Scientist: Our target is a bacteriocin immunity protein from Actinomycetes, or possibly one domain of it: MNIEIEDFIDVLNEGLKKYLKQNNYSVDKSFYDQLEKKLHHELSRPFNEQLFTPTQLLNNYVQKNLNSTLRLTPFDLGEEFRSTLLRWGVAKAKFLDE

The starting antibody Fv is: VH: QVQLVQSGAEVKKPGSSVKVSCKASGGTSWRDYFSWVRQAPGQGLEWMGWIKPGFGIANYAQKFQGRVIITADESSNTAYMELNSLKSEDTAVYYCAKTILRRVELSGRRYYEIKVIWGQGTMVTVSS VL: DIVLTQTPLSLPVSLGDQASISCRSSQSDQWLRAFARHHWYLQKPGQSPKLLIYKTSNRASGVPDRFSGSGSGTDFTLKISRVEAEDLGVYFCSQHMFYMSTTFGAGTKLELK

The two are predicted to dock like this:
């Protein structure tokens, strides 16, 4: 499976939408649009210039813009997110070792 | 319909610099990016780097690292490529290309269609 | 660094022939390949390159269905079912790793016998 940054971010957004709905948070479309843009910004950097993991970026955003006590894990975001995050992490580690 | 128009041909001396501009028509999206590709006479295509204008993030081919600077002005939908310390081997046609991503849902699945629009090319000749 | 090896470098044809062009990537690591995207470009004489096939098998807008792309692992193929005069030119394969680098093959010149 080819992993594009856009697909990865779409998986993140869908996982978060599901989590927030299940936990009775209500946010508007601009919340997700701004998150998508921030994820693209950081995750578009070369692997060796990325300072934060996708999960860290998501938590920082949610804590700042929704609830400062939230601590999301990959488990909270669903199986598709977890498997996609693993592929990202392995690819990043292999790229940095080359 | 999107068009890319590049600045005109240039003749440069070794050791000097060149800056080529590339203005795209049409709308802008933060998903879009510009690439710079050159082609020496009778040779193939050689990627130099890309930029996401909205983020200011650029990435360069290792061969050009330290000699090339790629910038963009999102408000004017224009990308720039500056190549320093020119050598005769840098004689080439320099192309910009804009990659446009369009989000599509098909049969309940999401993917991105890709359009790549190329500029007309800018001939840069480096000679003594 | 990634190398794309195109074969053949010159492909003489008659109009109406089938044509097949191969591109082999030196990137063998399956995890890094997951982030690679393979495209095909056509450059007609005196023109800028144009996107023909993106992500291995998707035809770009306006590209006739006589063009098809396929591939797996490190091997990618462009096929033209019936060559027309407008198809003559140089075909380049490319491998894009968005946050790293892009590489082009050396090109395959499709020309009349």
């Amino acid at each position: 499976m080819n992993i594009e940054i856009e697909d990865f971010i779409d998986v993140l957004n869908e996982g978060l939408k599901k989590y927030l709905k299940q936990n009775n948070y209500s946010v508007d479309k601009s919340f997700y649009d701004q998150l998508e843009k921030k994820l693209h910004h950081e995750l578009s950097r070369p692997f060796n210039e990325q300072l934060f993991t996708p999960t860290q970026l998501l938590n920082n955003y949610v804590q700042k813009n929704l609830n400062s006590t939230l601590r999301l894990t990959p488990f909270d975001l669903g199986e598709e997110f977890r498997s996609t995050l693993l592929r990202w992490g392995v690819a990043k580690a292999k790229f940095l070792d080359e | 319909q999107v068009q890319l128009v590049q600045s005109g041909a240039e003749v440069k001396k070794p050791g000097s610099s060149v800056k080529v501009s590339c203005k795209a028509s049409g709308g802008t999206s933060w998903r879009d990016y510009f690439s710079w590709v050159r082609q020496a006479p009778g040779q193939g295509l050689e990627w130099m780097g890309w930029i996401k204008p909205g983020f200011g993030i650029a990435n360069y081919a290792q061969k050009f690292q330290g000699r090339v600077i790629i910038t963009a002005d999102e408000s004017s939908n224009t990308a720039y490529m500056e190549l320093n310390s020119l050598k005769s081997e840098d004689t080439a046609v320099y192309y910009c290309a804009k990659t446009i991503l369009r989000r599509v849902e098909l049969s309940g699945r999401r993917y991105y269609e890709i359009k790549v629009i190329w500029g007309q090319g800018t001939m840069v000749t480096v000679s003594s | 660094d990634i190398v794309l090896t195109q074969t053949p470098l010159s492909l003489p044809v008659s109009l109406g022939d089938q044509a097949s062009i191969s591109c082999r990537s030196s990137q063998s690591d399956q995890w890094l390949r997951a982030f690679a995207r393979h495209h095909w470009y056509l450059q007609k004489p005196g023109q800028s390159p144009k996107l023909l096939i993106y992500k291995t098998s998707n035809r770009a807008s306006g590209v006739p269905d006589r063009f098809s792309g396929s591939g797996s692992g490190t091997d990618f193929t462009l096929k033209i079912s019936r060559v027309e005069a407008e198809d003559l030119g140089v075909y380049f394969c490319s491998q894009h790793m968005f946050y790293m680098s892009t590489t082009f093959g050396a090109g395959t010149k499709l020309e009349l016998k």

How does it sit?

Colleague: The structures and binding effects are all predictions, with no binder made or tested. Numbering is sequential along each chain; H: and L: mark heavy and light residues, and target residues have no prefix. The heavy loops cover helical residues E36 to H41, along with E6 and D10. The light loops meet I3, E4, F47 and the helix spanning R87 to F95.

Scientist: The first candidate is H:Y112->W. The tyrosine rests against E6 and D10, hydrogen-bonding to D10.

Colleague: It outperforms the start in silico and becomes the current lead. Tryptophan keeps the E6 contact and the hydrogen bond, while H:R103 gains a salt bridge to D10. The broader ring may cover this patch better.

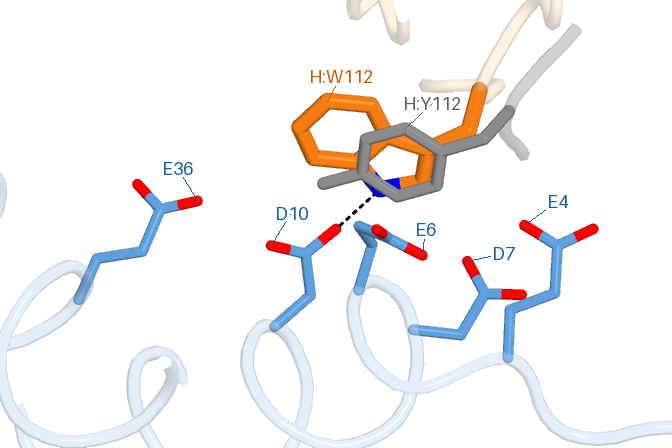
H:Y112->W near E6 and D10, with the old side chain gray, the new one orange and target residues blue. Each close-up shows one of several predicted models, with close polar atoms joined by dashes; only those that persist from model to model count as bonds in the text.

Scientist: What about H:R31->K with L:F35->Y? The arginine pairs with E36, and the phenylalanine nestles among I3, R87, W88 and A91.

Colleague: Predicted binding is sharply reduced, and both are dropped. The complex cannot be modelled reliably, so new contacts are unknown. A hydroxyl might suit that largely nonpolar pocket poorly, but either mutation could be responsible.

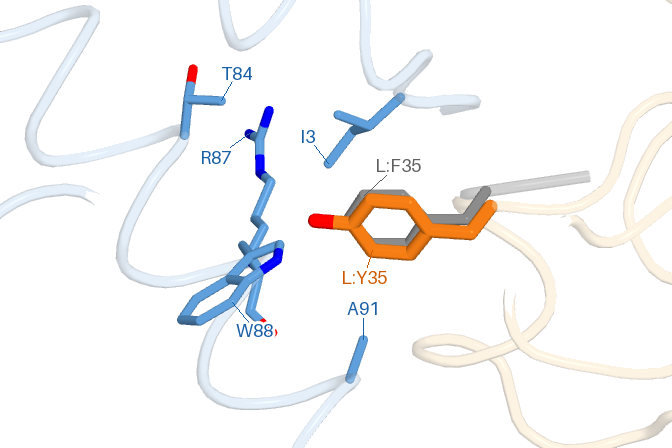
L:F35->Y with I3, R87, W88 and A91.

Scientist: And H:L101->Y with L:Y99->Q? The old residues touch E6 and F47, respectively.

Colleague: The pair is predicted to be advantageous, and both join the current lead. H:Y101 stays on E6, while L:Q99 touches S44 and hydrogen-bonds to the L43 backbone. L:F98 and L:M100 take over F47, and L:K55 pairs with D7. This rearrangement may help, though the mutations share the credit.

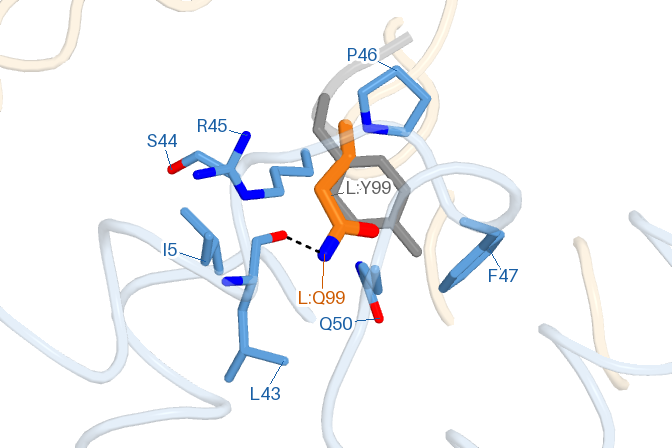
L:Y99->Q with L43, S44 and F47.

Scientist: L:F98 now contacts E4, I5, F47 and W88. What does L:F98->Y do?

Colleague: It is predicted to be neutral, so phenylalanine stays. Tyrosine retains I5 and F47 and hydrogen-bonds to the L43 backbone, perhaps offsetting the lost E4 and W88 contacts.

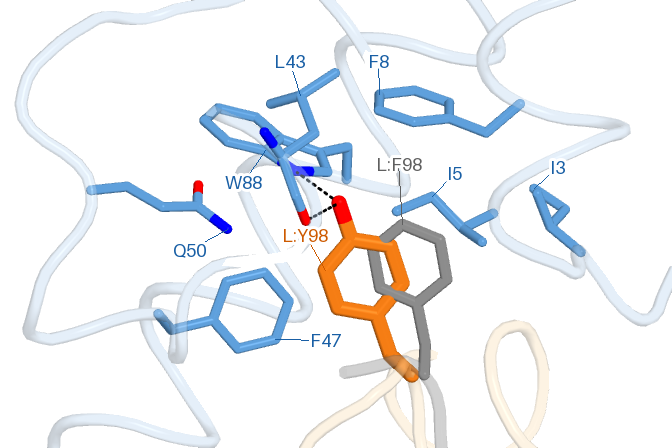
L:F98->Y with I5, L43, F47 and W88.

Scientist: Take H:Y101->Q with L:L32->V. The tyrosine lies on E6, the leucine on A91 and K94.

Colleague: That candidate underperforms the current lead in silico and is set aside. Glutamine hydrogen-bonds to E6, but valine reaches only K94. Salt bridges shift, and the L:F98 contact with F47 disappears. Reduced nonpolar coverage at either site could explain the decline.

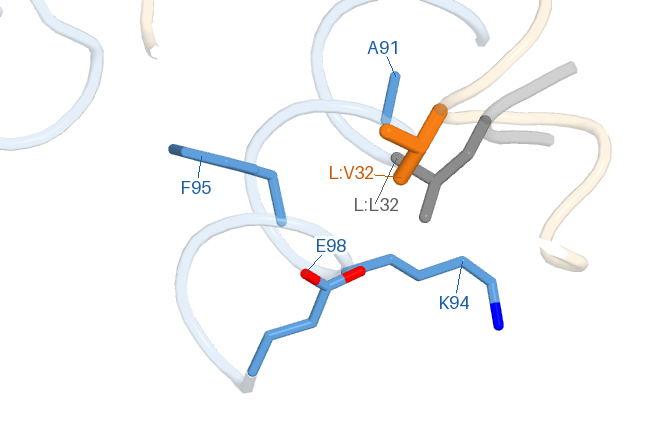
L:L32->V with A91, K94 and F95.

Scientist: How about H:W30->Y with L:F98->I? The tryptophan covers E36, K37 and H40, and the phenylalanine still meets E4, I5, F47 and W88.

Colleague: They are predicted to be tolerated, without gain, and neither is kept. Tyrosine holds K37 and H40, while isoleucine only grazes I5. New contacts from H:R31 to H40 and L:Q99 to W88 may compensate.

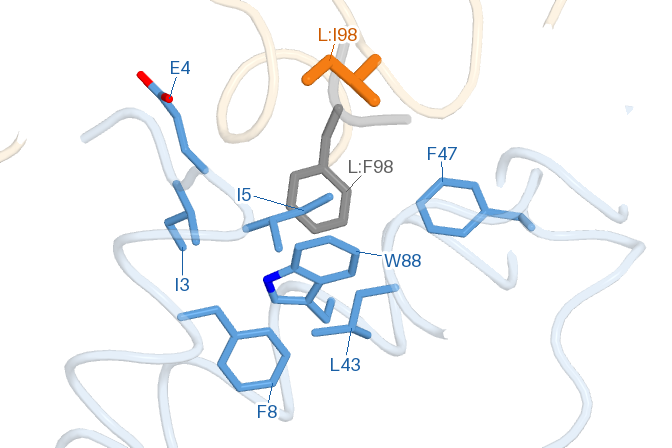
L:F98->I with I5, F47 and W88.

Scientist: H:I57 leans on H41 and R45. What happens with H:I57->T?

Colleague: This is computed to be unfavorable, so isoleucine remains. Threonine makes no lasting contact, and H:K52 loses its hydrogen bonds to H40 and S44. Isoleucine's larger nonpolar side chain probably steadies this loop against the target.

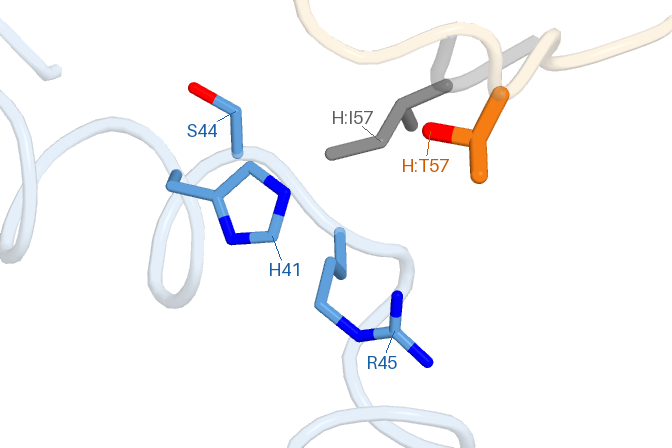
H:I57->T with H41, S44 and R45.

Scientist: And L:A34->L, where the alanine forms a backbone-to-backbone hydrogen bond with I3?

Colleague: Predicted binding is essentially unchanged, and alanine stays. Leucine preserves that bond and adds contact with R87, while H:R110 pairs with E14. The side chain may matter little because the backbone does the work.

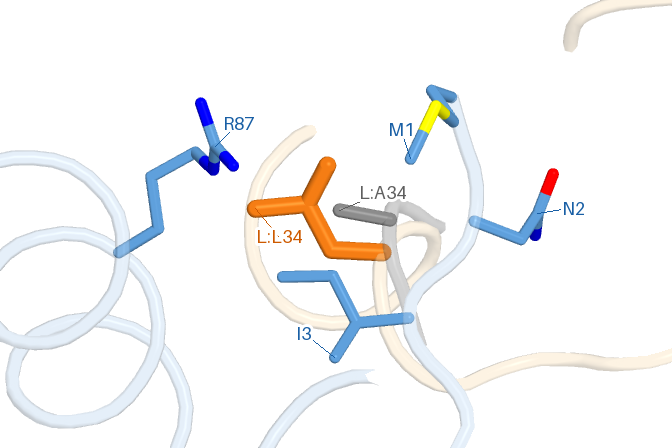
L:A34->L with I3 and R87.

Scientist: L:R37 lies against E4 and forms a salt bridge with it. How does L:R37->S fare?

Colleague: It is predicted to be beneficial and enters the current lead. Serine still touches E4, now with a hydrogen bond. A small side chain may fit more easily beside the target's N-terminal loop, outweighing the lost charge pair.

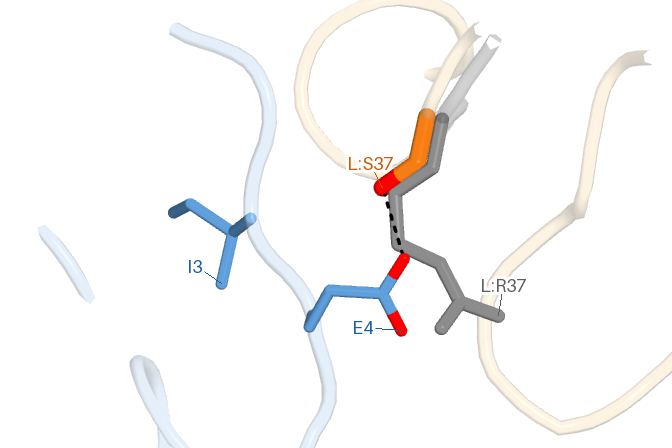
L:R37->S with I3 and E4.

Scientist: What if L:S37->T replaces that serine and its hydrogen bond to E4?

Colleague: The change is predicted to be neutral, and serine is retained. Threonine touches E4 without the hydrogen bond, and bonding to N2 shifts from L:T56 to the L:R33 and L:A36 backbones. Compact size may count for more than that particular E4 bond.

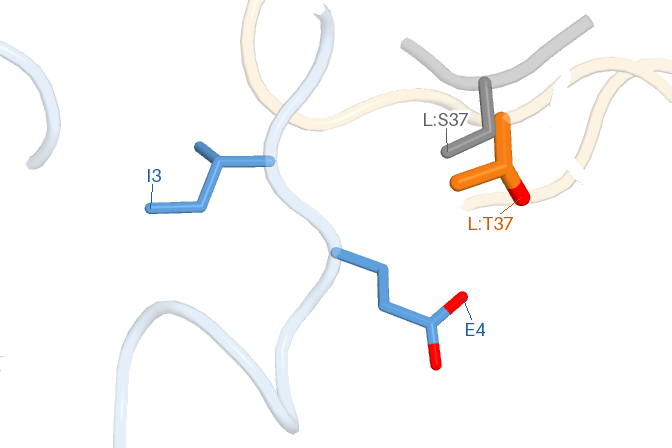
L:S37->T with I3 and E4.

Scientist: Consider H:W112->N. The tryptophan contacts E6 and D10 and hydrogen-bonds to D10.

Colleague: It is predicted to be deleterious, so tryptophan stays. Asparagine touches E6 and hydrogen-bonds to both D7 and D10. Since tyrosine, tryptophan and asparagine all bond to D10, ring surface is the likelier distinction.

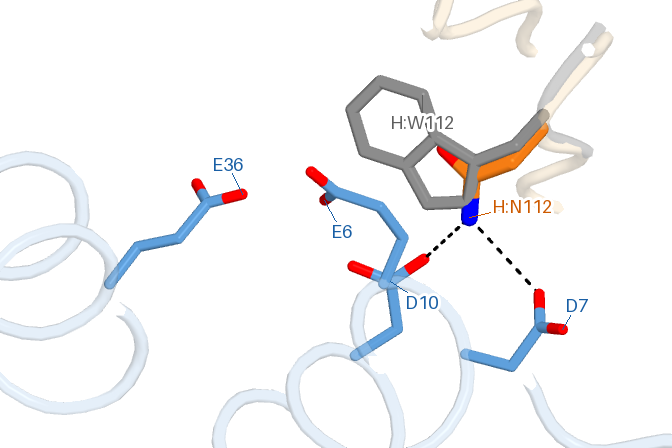
H:W112->N with E6, D7 and D10.

Scientist: What of H:F55->N with L:D29->L? The phenylalanine spans K37, H40 and H41, and the aspartate forms a salt bridge with K94.

Colleague: Together they are predicted to be damaging, and neither carries forward. Asparagine touches only H41, leucine has no stable partner, and the L:A34 backbone bond to I3 disappears. Losing the ring, the charge pair or both could be responsible.

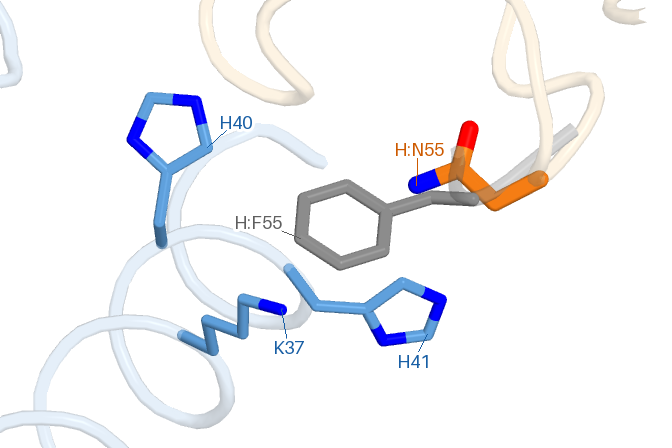
H:F55->N with K37, H40 and H41.

Scientist: And H:F55->H alone, replacing that same ring on K37, H40 and H41?

Colleague: Predicted binding is improved, making this the current lead. Histidine gives up K37 but stays against H40 and H41, and it hydrogen-bonds to H40 as H:K52 stops doing so. A ring that also makes polar bonds seems suited to these histidines.

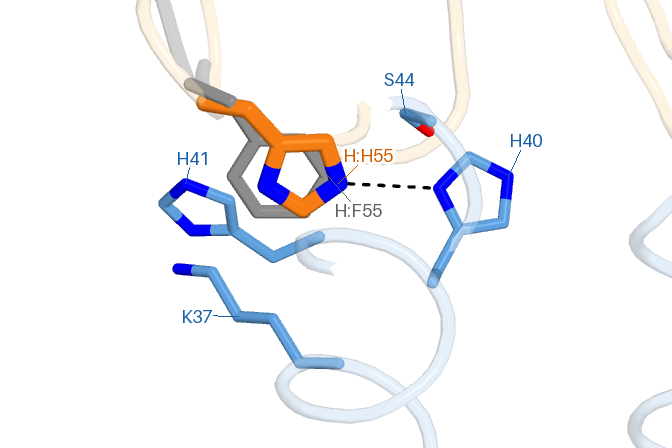
H:F55->H with K37, H40 and H41.

Scientist: In this lead, L:F98 sits against I5, F8 and W88. What does L:F98->Y do here?

Colleague: This time it is computed to be unfavorable, and phenylalanine remains. Tyrosine touches I5 and F47 without its earlier L43 bond, and L:K55 and L:T56 lose N2. Perhaps nothing now compensates for leaving F8 and W88.

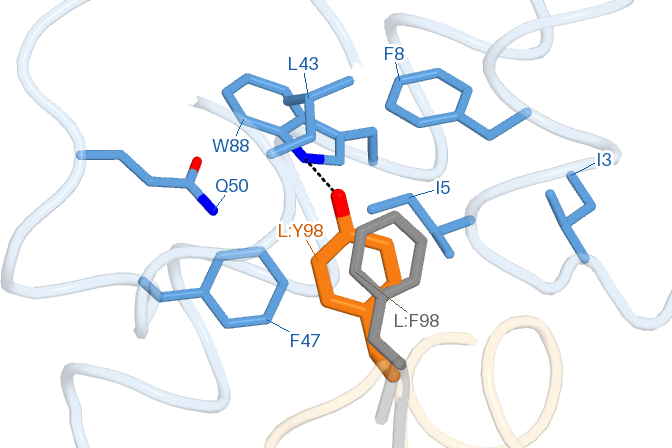
L:F98->Y with I5, F8, F47 and W88.

Scientist: Suppose L:M97->Y accompanies L:F98->Y. The methionine has no consistent target contact, and the phenylalanine touches I5, F8 and W88.

Colleague: The combination underperforms in silico and is not kept. L:Y97 also finds no steady partner, while L:Y98 again trades F8 and W88 for F47. L:F98->Y alone is already predicted to be damaging here, and L:M97->Y offers no evident rescue.

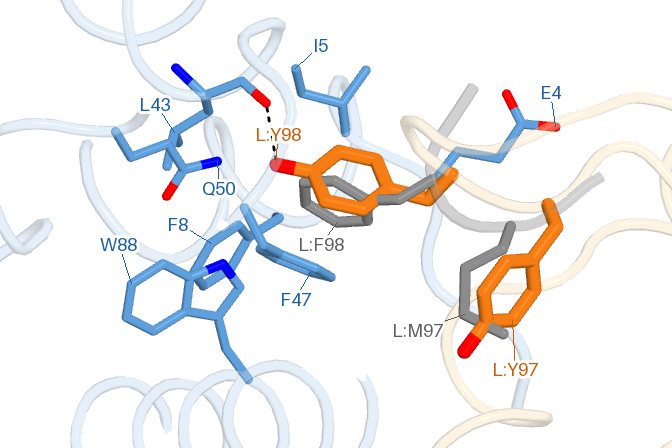
L:M97->Y and L:F98->Y with I5, F8, F47 and W88.

Scientist: Which design comes out best overall?

Colleague: The one carrying H:F55->H, H:L101->Y, H:Y112->W, L:R37->S and L:Y99->Q. It far outperforms the start in silico, with a confidently modelled interface.

Its sequence is: VH: QVQLVQSGAEVKKPGSSVKVSCKASGGTSWRDYFSWVRQAPGQGLEWMGWIKPGHGIANYAQKFQGRVIITADESSNTAYMELNSLKSEDTAVYYCAKTIYRRVELSGRRYWEIKVIWGQGTMVTVSS VL: DIVLTQTPLSLPVSLGDQASISCRSSQSDQWLRAFASHHWYLQKPGQSPKLLIYKTSNRASGVPDRFSGSGSGTDFTLKISRVEAEDLGVYFCSQHMFQMSTTFGAGTKLELK

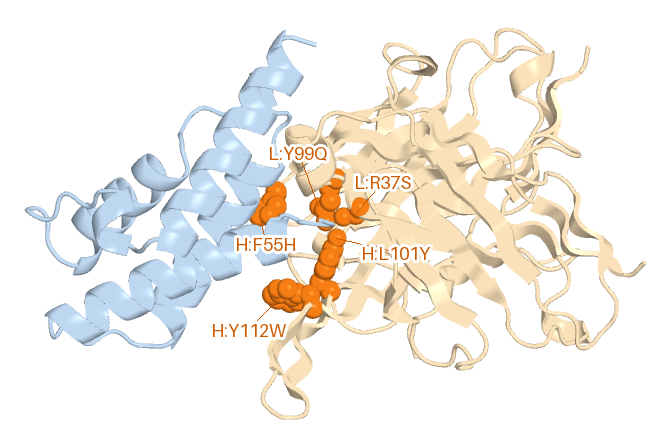
The whole final complex, with the target pale blue, the binder pale orange and side chains that differ from the start as orange spheres.

Scientist: So what does this target want from a binder?

Colleague: Along its acidic N-terminal stretch, the predictions favor a large, hydrogen-bonding ring at H:112 against E6 and D10, and a small polar residue at L:37 beside E4. H:Y101 and L:Q99 are favored as a pair. Around H40, H41 and R45, they favor histidine at H:55 and nonpolar bulk at H:57.

In the modelled interface, L:W31, L:L32 and L:F35 cover the helix from R87 to F95, L:F98 meets I5, F8 and W88, and the L:A34 backbone holds I3. H:R31, H:R103 and L:D29 supply opposite charges to E36, D10 and K94.

The predictions argue against asparagine at H:112, threonine at H:57 and, in this setting, tyrosine at L:98. They also disfavor, most strongly, combining H:R31->K with L:F35->Y, and caution against shrinking H:101 and L:32 together or pairing H:F55->N with L:D29->L. An added hydrogen bond or salt bridge does not by itself ensure better predicted binding.